The target is a DUF1492 domain-containing protein from Lactobacillales.

Target sequence: MLDIKSKLRRIRSLNQEINACIAERQSLYNSFLKSPQLKSDYVHGGKQVSLEDKYLKVIEMGEEINRKVDQLIDLKIEVSHLIDQLEDVRYRNVLRSYYLTEKTWEQVAVDNHWSYQHTMRLHGQALKELQEEIK

Starting binder sequence: DDDDDDADEFLDFFRSFASFGPTPSGFEIATDLFDRFFLVALASGSLSALIALTNIYIDYKYQYKKKQ

The two are predicted to dock like this:
């Protein structure tokens, strides 16, 4: 496995990938439901892509979303176990809130009654501690 | 808005269901509900509902598996 910063970045990027896949699947579904071309699928000189092929692609994309969701859940579990090894509750709270619960930094600060400045300092300290614990 | 009421009610139902917390029977039910509701939300055309539903589902399964 890659270093801890890579794992944390992967959680965020995988969530973005899932959202992008959802948007792409929605766009595809919308395109053939509202297209007048759906009625012309049987015209020899027209479209050669059948309605069945388009539905199959939508189904395939749904399966890919599910696979990515499972990967994200597994990664969050792995990271959660690593965070649990930290002795300082403030380090566990800042990392869990930002990466596993996916709160904004502003929300993390509000929820813990910390200033934004203090929250960012705790984040940097927590990352250093987490990397040292994994060694 | 008025034209997404069905999607909003659907999302609220799933959110309410998820609020009971993760249980073994709830985990099985949540998977089935997600599959069914994901198709309904797709047909409604509401991208925001799909994303919200997916995020609630991810959190529910994460909380369940974390306890295991």
């Amino acid at each position: 496995m890659l270093d801890i910063k890579s794992k944390l970045r992967r959680i965020r990027s995988l969530n973005q990938e899932i959202n992008a896949c959802i948007a792409e699947r929605q766009s595809l579904y919308n395109s053939f439901l509202k297209s007048p071309q759906l009625k012309s699928d049987y015209v020899h000189g027209g479209k050669q892509v059948s309605l069945e092929d388009k539905y199959l692609k939508v189904i395939e994309m749904g399966e890919e979303i599910n696979r990515k969701v499972d990967q994200l859940i597994d990664l969050k579990i792995e990271v959660s176990h690593l965070i649990d090894q930290l002795e300082d509750v403030r380090y566990r709270n800042v990392l869990r809130s930002y990466y596993l619960t996916e709160k904004t930094w502003e929300q993390v600060a509000v929820d813990n009654h910390w200033s934004y400045q203090h929250t960012m300092r705790l984040h940097g300290q927590a990352l250093k501690e987490l990397q040292e614990e994994i060694k | 808005d008025d034209d997404d009421d069905d999607a909003d009610e659907f999302l609220d139902f799933f959110r309410s269901f998820a609020s009971f917390g993760p249980t073994p029977s709830g985990f099985e039910i949540a998977t089935d509900l997600f599959d069914r509701f994901f198709l309904v939300a797709l047909a409604s055309g509401s991208l925001s509902a799909l994303i919200a539903l997916t995020n609630i589902y991810i959190d529910y399964k994460y909380q369940y598996k974390k306890k295991q």

The structures and binding effects described here, however plausible, are computed predictions rather than measurements.

## Mutant 1

Problem: Binder Leu39 (helix 2) grazes target Arg25, loop residue Gly45 grazes target Gln26 and Asn30, and Leu50 (helix 3) rests against target Ile22 and Gln26. What do Leu39Ile, Gly45Glu and Leu50Phe do?

Solution: They are predicted to diminish binding, so the parent sequence stays. Glu45 meets target Asn30, but Ile39 has no lasting contact and Phe50 keeps only target Ile22. The ring may fit poorly beside target Gln26.

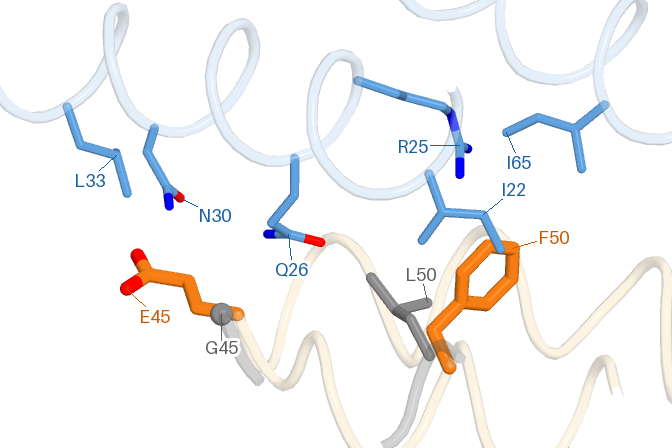
Leu50Phe and Gly45Glu, with old side chains gray and new ones orange, near target residues in blue, including Ile22, Gln26 and Asn30. Dashes in these pictures mark polar contacts in a single prediction; the discussion ignores those that don't recur across predictions.

## Mutant 2

Problem: Binder Leu42 (helix 2) lies against target Gln26 and Tyr29, with a backbone hydrogen bond to the former. Ala43 brushes target Tyr29, and Ile51 (helix 3) contacts target Ile22. How do Leu42Val, Ala43Leu and Ile51Lys fare?

Solution: They are predicted to be tolerated, but are not kept. Val42 shifts to target Val58, Leu43 covers target Tyr29, and Lys51 only skims target Ile22. Gains elsewhere, including a hydrogen bond from binder Tyr57 to target Asn66, may offset the lost packing.

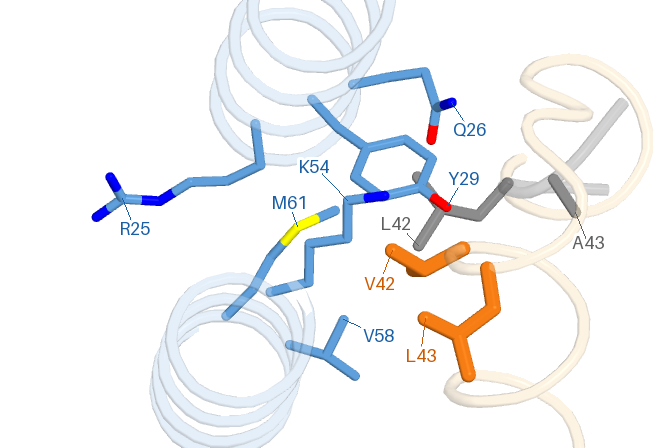
Leu42Val and Ala43Leu with target Gln26, Tyr29 and Val58.

## Mutant 3

Problem: In binder helix 2, Phe38 presses on target Arg25 and Ile65, Leu42 contacts target Gln26 and Tyr29, and Ala43 grazes that tyrosine. What follows from Phe38Leu, Leu42Val and Ala43Asp?

Solution: Predicted binding is about unchanged, and the parent sequence stands. Leu38 loses target Ile65 but makes a backbone hydrogen bond to target Arg25. Val42 preserves the bond to target Gln26, and Asp43 hydrogen-bonds to target Tyr29. New polar contacts may compensate for the smaller hydrophobic side chains.

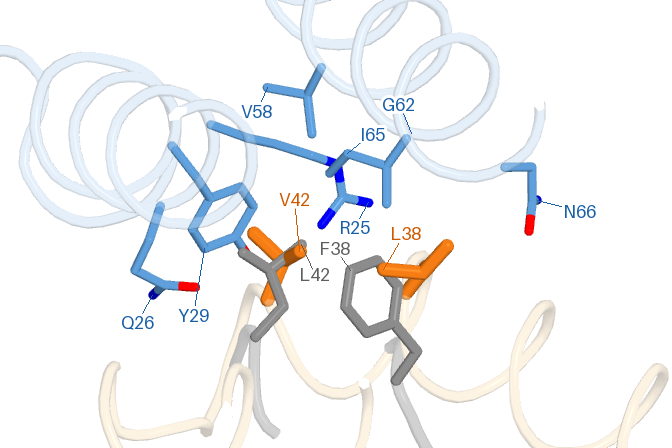
Leu42Val and Phe38Leu with target Arg25, Gln26, Tyr29 and Ile65.

## Mutant 4

Problem: In binder helix 3, Leu47 touches target Ile22 and Ala23, Lys61 pairs with target Asp70 and leans on Ile73, and Tyr62 sits against target Lys76, Ile77 and Ser80. What about Leu47Phe, Lys61His and Tyr62His?

Solution: The set is predicted to be very damaging and is dropped. No reliable binding arrangement emerges. Histidine, usually neutral, may replace neither lysine's charge nor tyrosine's packing surface.

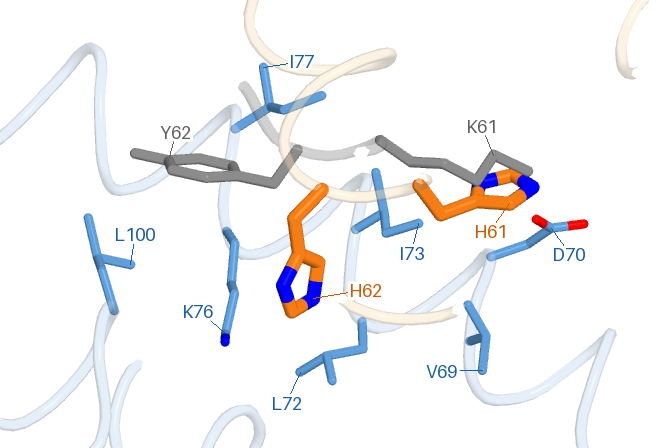
Tyr62His and Lys61His with target Asp70, Ile73, Lys76 and Ile77.

## Mutant 5

Problem: Binder Leu42 and Leu50 share target Gln26, while Tyr62 covers target Lys76, Ile77 and Ser80. How do Leu42Asp, Leu50His and Tyr62Leu affect binding?

Solution: They are predicted to diminish it sharply and are discarded. The binder cannot be placed with confidence. Losing two leucines and an aromatic ring plausibly weakens both ends of the interface.

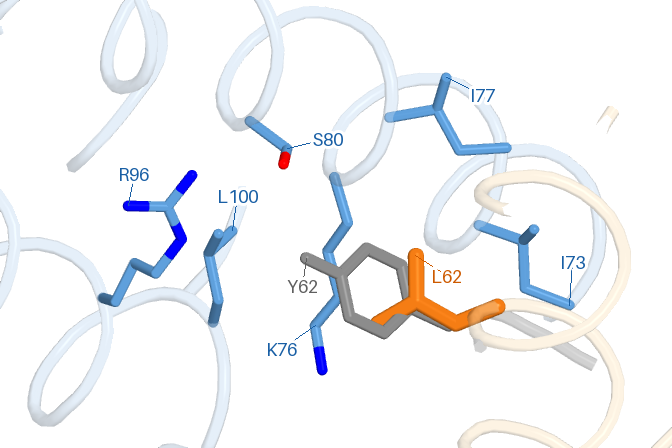
Tyr62Leu with target Lys76, Ile77 and Ser80.

## Mutant 6

Problem: Binder Asp35 (helix 2) skims target Asn66. In helix 3, Asn55 grazes target Asn15 and Asn19, and Ile58 nestles against target Val69 and Leu72. What comes of Asp35Lys, Asn55Arg and Ile58Val?

Solution: This mutant is predicted to diminish binding and is set aside. Arg55 gains a salt bridge to target Glu102, but Lys35 finds no steady partner and binder Leu42 loses its bond to target Gln26. Val58 keeps the same neighbours, though it may fill the space less well.

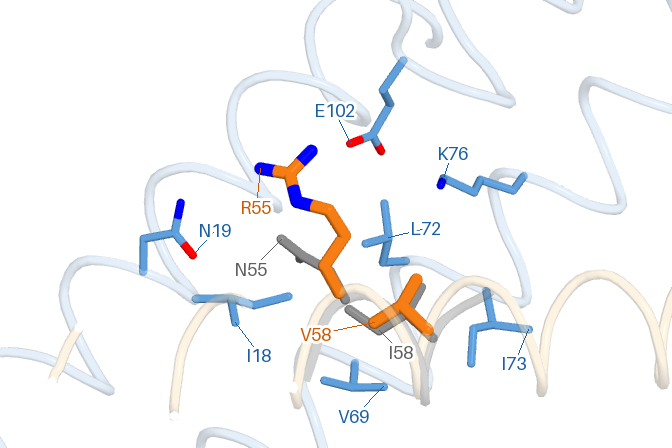
Ile58Val and Asn55Arg with target Val69, Leu72 and Glu102.

## Mutant 7

Problem: Binder Ala43 brushes target Tyr29, Tyr62 contacts target Lys76, Ile77 and Ser80, and Lys66 (helix 3) lies near the similarly charged target Arg96. What happens with Ala43Asn, Tyr62Met and Lys66Trp?

Solution: The combination is predicted to be severely damaging and is not adopted. Its contacts are too uncertain to read. Any relief of charge repulsion may be outweighed by losing the ring at 62 or adding bulk at 66.

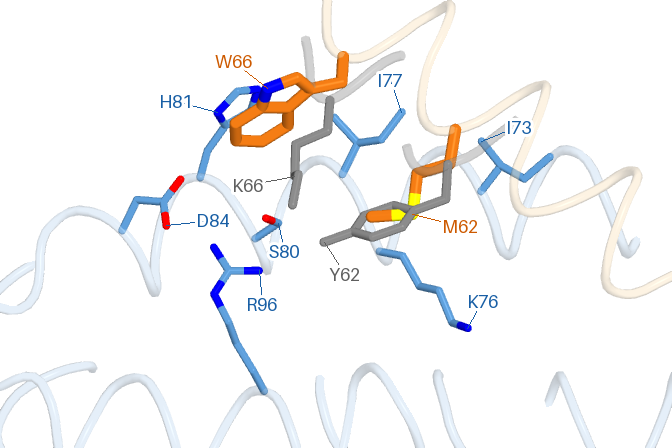
Tyr62Met and Lys66Trp with target Ile77, Ser80 and Arg96.

## Mutant 8

Problem: Binder Asp5 (helix 1) has no steady target contact, loop residue Ser46 grazes target Gln26, and Tyr62 meets target Lys76, Ile77 and Ser80. What do Asp5Glu, Ser46Asn and Tyr62Phe do?

Solution: They are predicted to boost binding, and all three enter the parent sequence. Phe62 keeps tyrosine's partners and adds target Leu100, while Glu5 and Asn46 make no lasting contacts. Removing the hydroxyl may suit this largely hydrophobic patch, although that substitution is not tested alone.

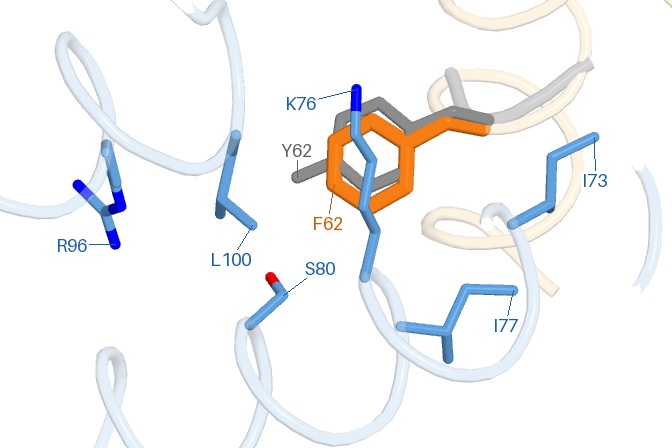
Tyr62Phe with target Lys76, Ile77, Ser80 and Leu100.

## Mutant 9

Problem: Binder Phe34 (helix 2) skims target Asn66, Leu47 contacts target Ile22 and Ala23, and Leu50 shares that isoleucine. How do Phe34Trp, Leu47Pro and Leu50Glu fare?

Solution: They are predicted to be damaging and are left out. Trp34 remains peripheral, Pro47 trades target Ile22 for Gln26, and Glu50 forms a salt bridge with target Arg25. Binder Lys61 loses its bridge to target Asp70, suggesting that local gains come with a poorer fit farther along.

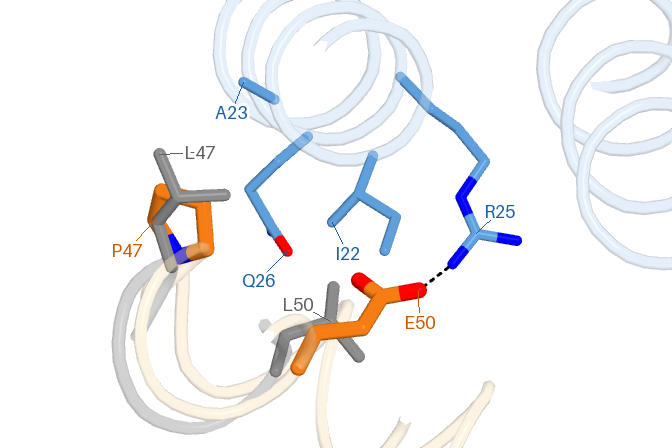
Leu47Pro and Leu50Glu with target Ile22, Ala23, Arg25 and Gln26.

## Mutant 10

Problem: Binder Leu42 sits among target Arg25, Gln26 and Tyr29. In helix 3, Lys61 engages target Asp70 and Ile73, and Lys65 lies along target Ile77. What about Leu42Trp, Lys61Tyr and Lys65Val?

Solution: These are predicted to diminish binding greatly, and the parent sequence stays. No dependable complex is modelled. Tryptophan may crowd its site, and tyrosine cannot supply lysine's charge.

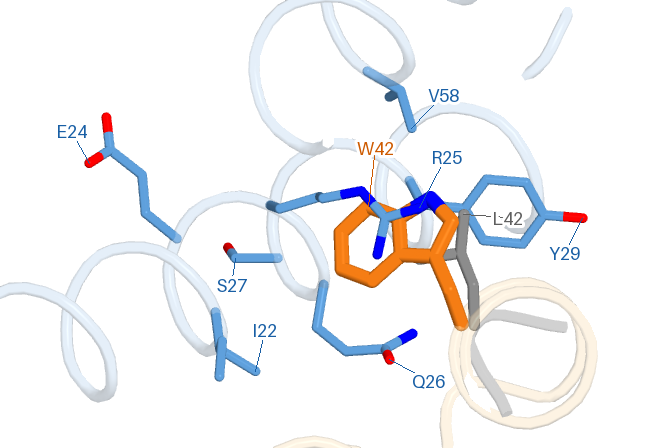
Leu42Trp, overlaid on the parent's pose, with target Arg25, Gln26 and Tyr29.

## Mutant 11

Problem: Binder Leu47 and Leu50 both touch target Ile22, and Phe62 contacts target Lys76, Ile77, Ser80 and Leu100. What results from Leu47Glu, Leu50Lys and Phe62Tyr?

Solution: The mutant is predicted to be tolerated, without replacing the parent sequence. Glu47 disengages, while Lys50 retains target Ile22 and hydrogen-bonds to target Gln26. Tyr62 loses target Leu100 but hydrogen-bonds to target Ser80. Polar gains may balance hydrophobic losses.

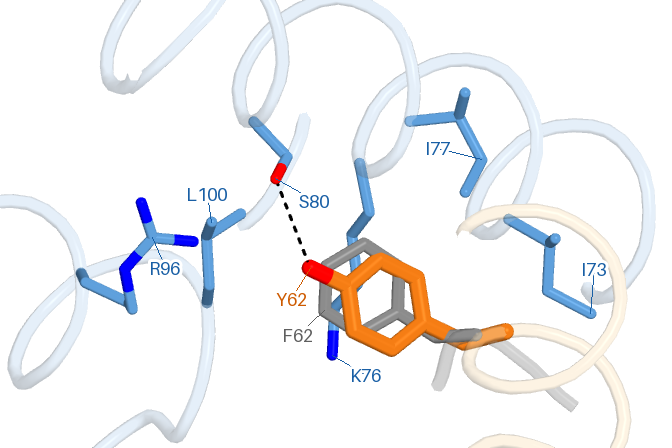
Phe62Tyr with target Ile73, Lys76, Ile77, Ser80 and Leu100.

## Mutant 12

Problem: Binder Ala43 grazes target Tyr29, Lys61 engages target Asp70 and Ile73, and Lys65 touches target Ile77. How do Ala43Leu, Lys61Tyr and Lys65Tyr perform?

Solution: They are predicted to be highly damaging and are dropped. The binder's placement becomes uncertain. Since Ala43Leu appears in tolerated mutant 2, exchanging the flexible, charged lysines for rings is the likelier cause.

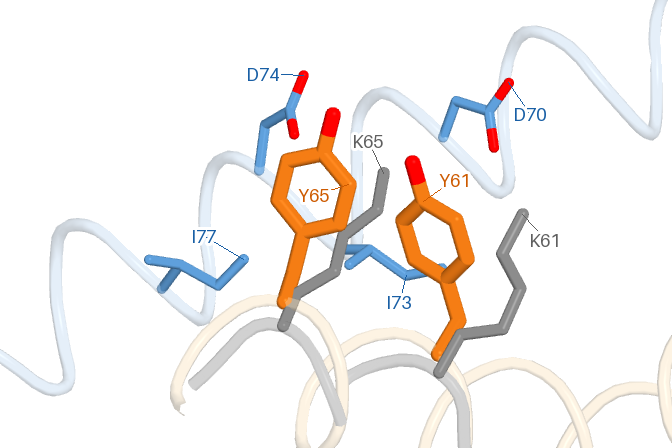
Lys61Tyr and Lys65Tyr, overlaid on the parent's pose, with target Asp70, Ile73, Asp74 and Ile77.

## Mutant 13

Problem: Along binder helix 3, Leu50 and Thr54 rest on target Ile22, and Ile58 on target Val69 and Leu72. What do Leu50Phe, Thr54Tyr and Ile58Glu do?

Solution: They are predicted to diminish binding steeply and are not kept. No trustworthy arrangement is found. Glu58 would put a charge against hydrophobic side chains, and the two rings may crowd target Ile22.

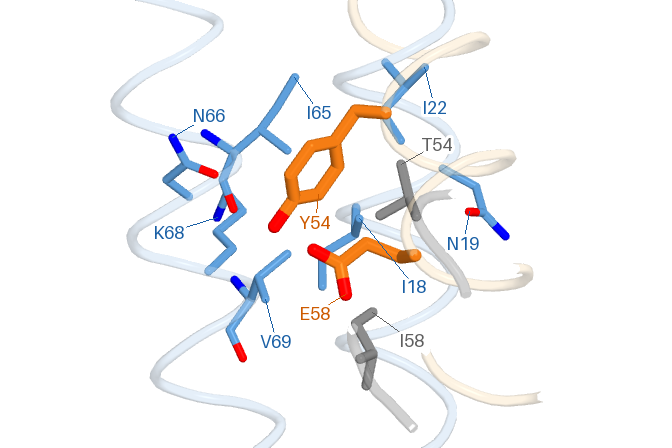
Ile58Glu and Thr54Tyr, overlaid on the parent's pose, with target Ile18, Ile22 and Val69.

## Mutant 14

Problem: Binder Leu42 contacts target Arg25, Gln26 and Tyr29, Asn55 skims target Asn15 and Asn19, and Lys65 meets target Ile77. What follows from Leu42Tyr, Asn55Leu and Lys65Arg?

Solution: This set is predicted to be very damaging and is discarded. Its contacts cannot be assigned reliably. As in mutant 10, a large ring at 42 may not fit, though the other substitutions could contribute.

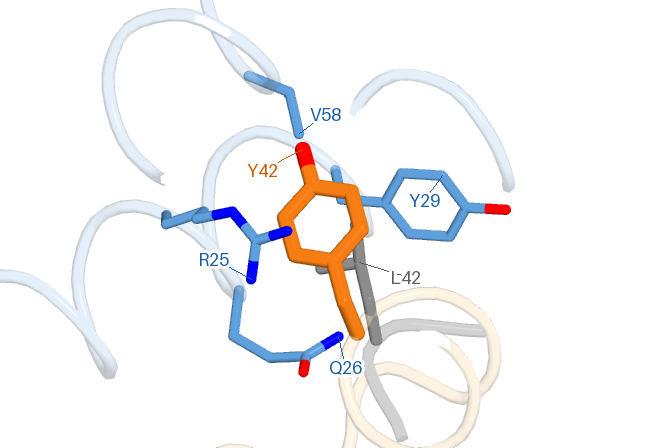
Leu42Tyr, overlaid on the parent's pose, with target Arg25, Gln26, Tyr29 and Val58.

## Mutant 15

Problem: Binder Asp35 brushes target Asn66, Phe38 presses on target Arg25 and Ile65, and Gly45 grazes target Gln26. What happens with Asp35Ile, Phe38Tyr and Gly45Tyr?

Solution: They are predicted to diminish binding greatly, leaving the parent sequence in place. Ile35 lacks a steady partner, Tyr45 reaches target Asn30, and Tyr38 hydrogen-bonds to target Arg25 but leaves Ile65. Binder Leu42 also loses packing, so helix 2 may sit less snugly.

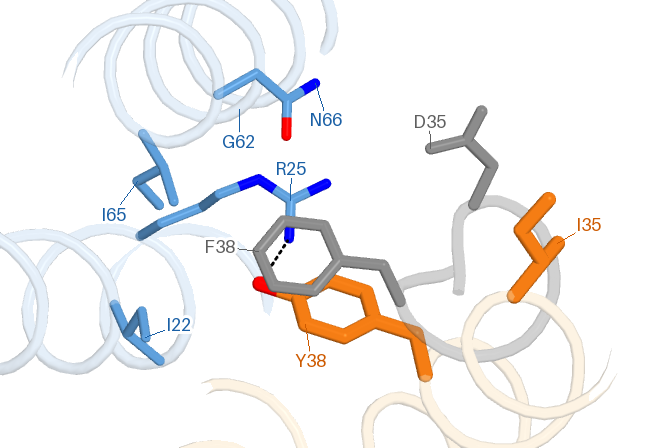
Phe38Tyr and Asp35Ile with target Arg25, Ile65 and Asn66.

## Mutant 16

Problem: Binder Phe38 touches target Arg25 and Ile65, Ile58 meets target Val69 and Leu72, and Phe62 covers the patch around target Ile77. How do Phe38Glu, Ile58Ala and Phe62Ile fare?

Solution: The trio is predicted to be severely damaging and is rejected. No credible complex emerges, probably because three hydrophobic anchors shrink or become charged at once.

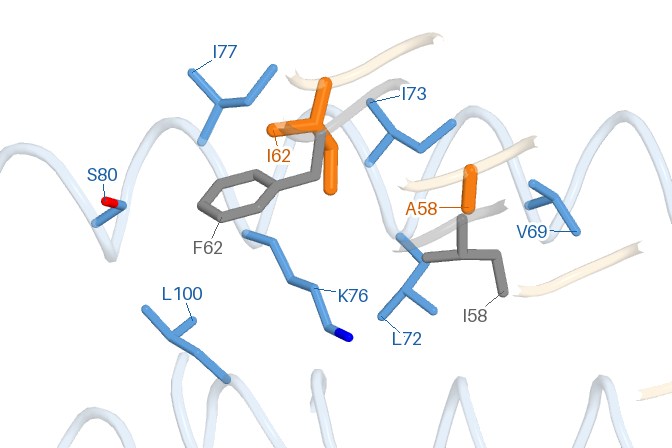
Phe62Ile and Ile58Ala with target Val69, Leu72, Ile77 and Leu100.

## Mutant 17

Problem: Binder Asp3 (helix 1) has no lasting target contact, Asp35 skims target Asn66, and Leu50 rests on target Ile22. What comes of Asp3Glu, Asp35Glu and Leu50Gln?

Solution: They are predicted to be advantageous and are all carried forward. Gln50 keeps target Ile22 and hydrogen-bonds to target Gln26. Neither glutamate makes steady contact, and binder Phe38 and Leu42 lose their packing against target Arg25. Glutamine plausibly suits this boundary between hydrophobic and polar surface, though its effect is not isolated.

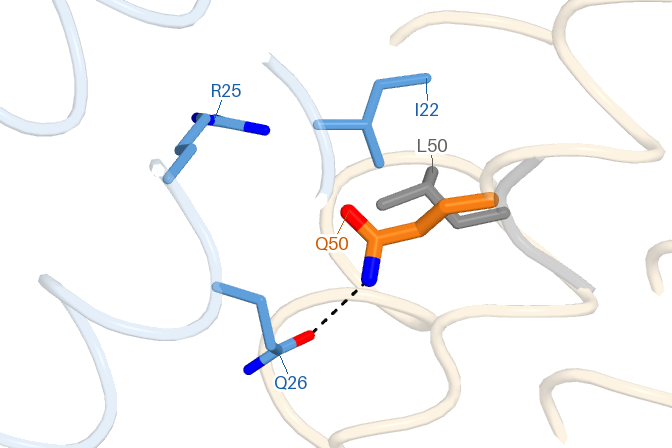
Leu50Gln with target Ile22, Arg25 and Gln26.

## What the predictions favor

Mutant 17, which includes the substitutions of mutant 8, is the best design and is predicted to bind far better than the start.

Final binder sequence: DDEDEDADEFLDFFRSFASFGPTPSGFEIATDLFERFFLVALASGNLSAQIALTNIYIDYKFQYKKKQ

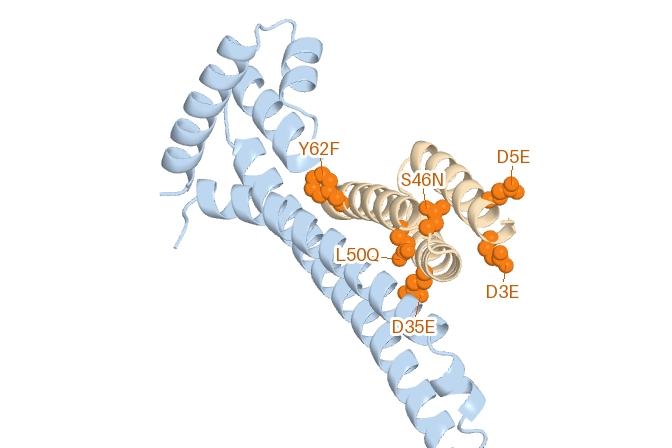
The final complex, with the target pale blue, the binder pale orange and side chains that differ from the start as orange spheres.

The predictions favor a hydrophobic face across binder helices 2 and 3. Phe38 meets target Ile22 and Ile65, and Leu42 meets target Gln26 and Tyr29. Binder Leu47, Ile51 and Thr54 surround target Ile22, while binder Tyr57 and Ile58 cover target Val69.

Because substitutions come in groups, individual preferences are inferences. Binder position 62 appears to need a six-membered aromatic ring, preferably phenylalanine, which reaches target Leu100. Position 38 suits phenylalanine or leucine, 42 leucine or valine, and 58 isoleucine. Position 50 suits a flexible side chain that both touches target Ile22 and hydrogen-bonds to target Gln26. Lysines are favored at 61 and 65, lying along target Ile73 and Ile77, although the final model lacks the salt bridge to target Asp70.

The predictions argue against bulky rings at binder positions 42, 50, 54, 61 and 65, acidic residues at 38, 42 and 58, a smaller side chain at 58, and histidine or nonaromatic residues at 62.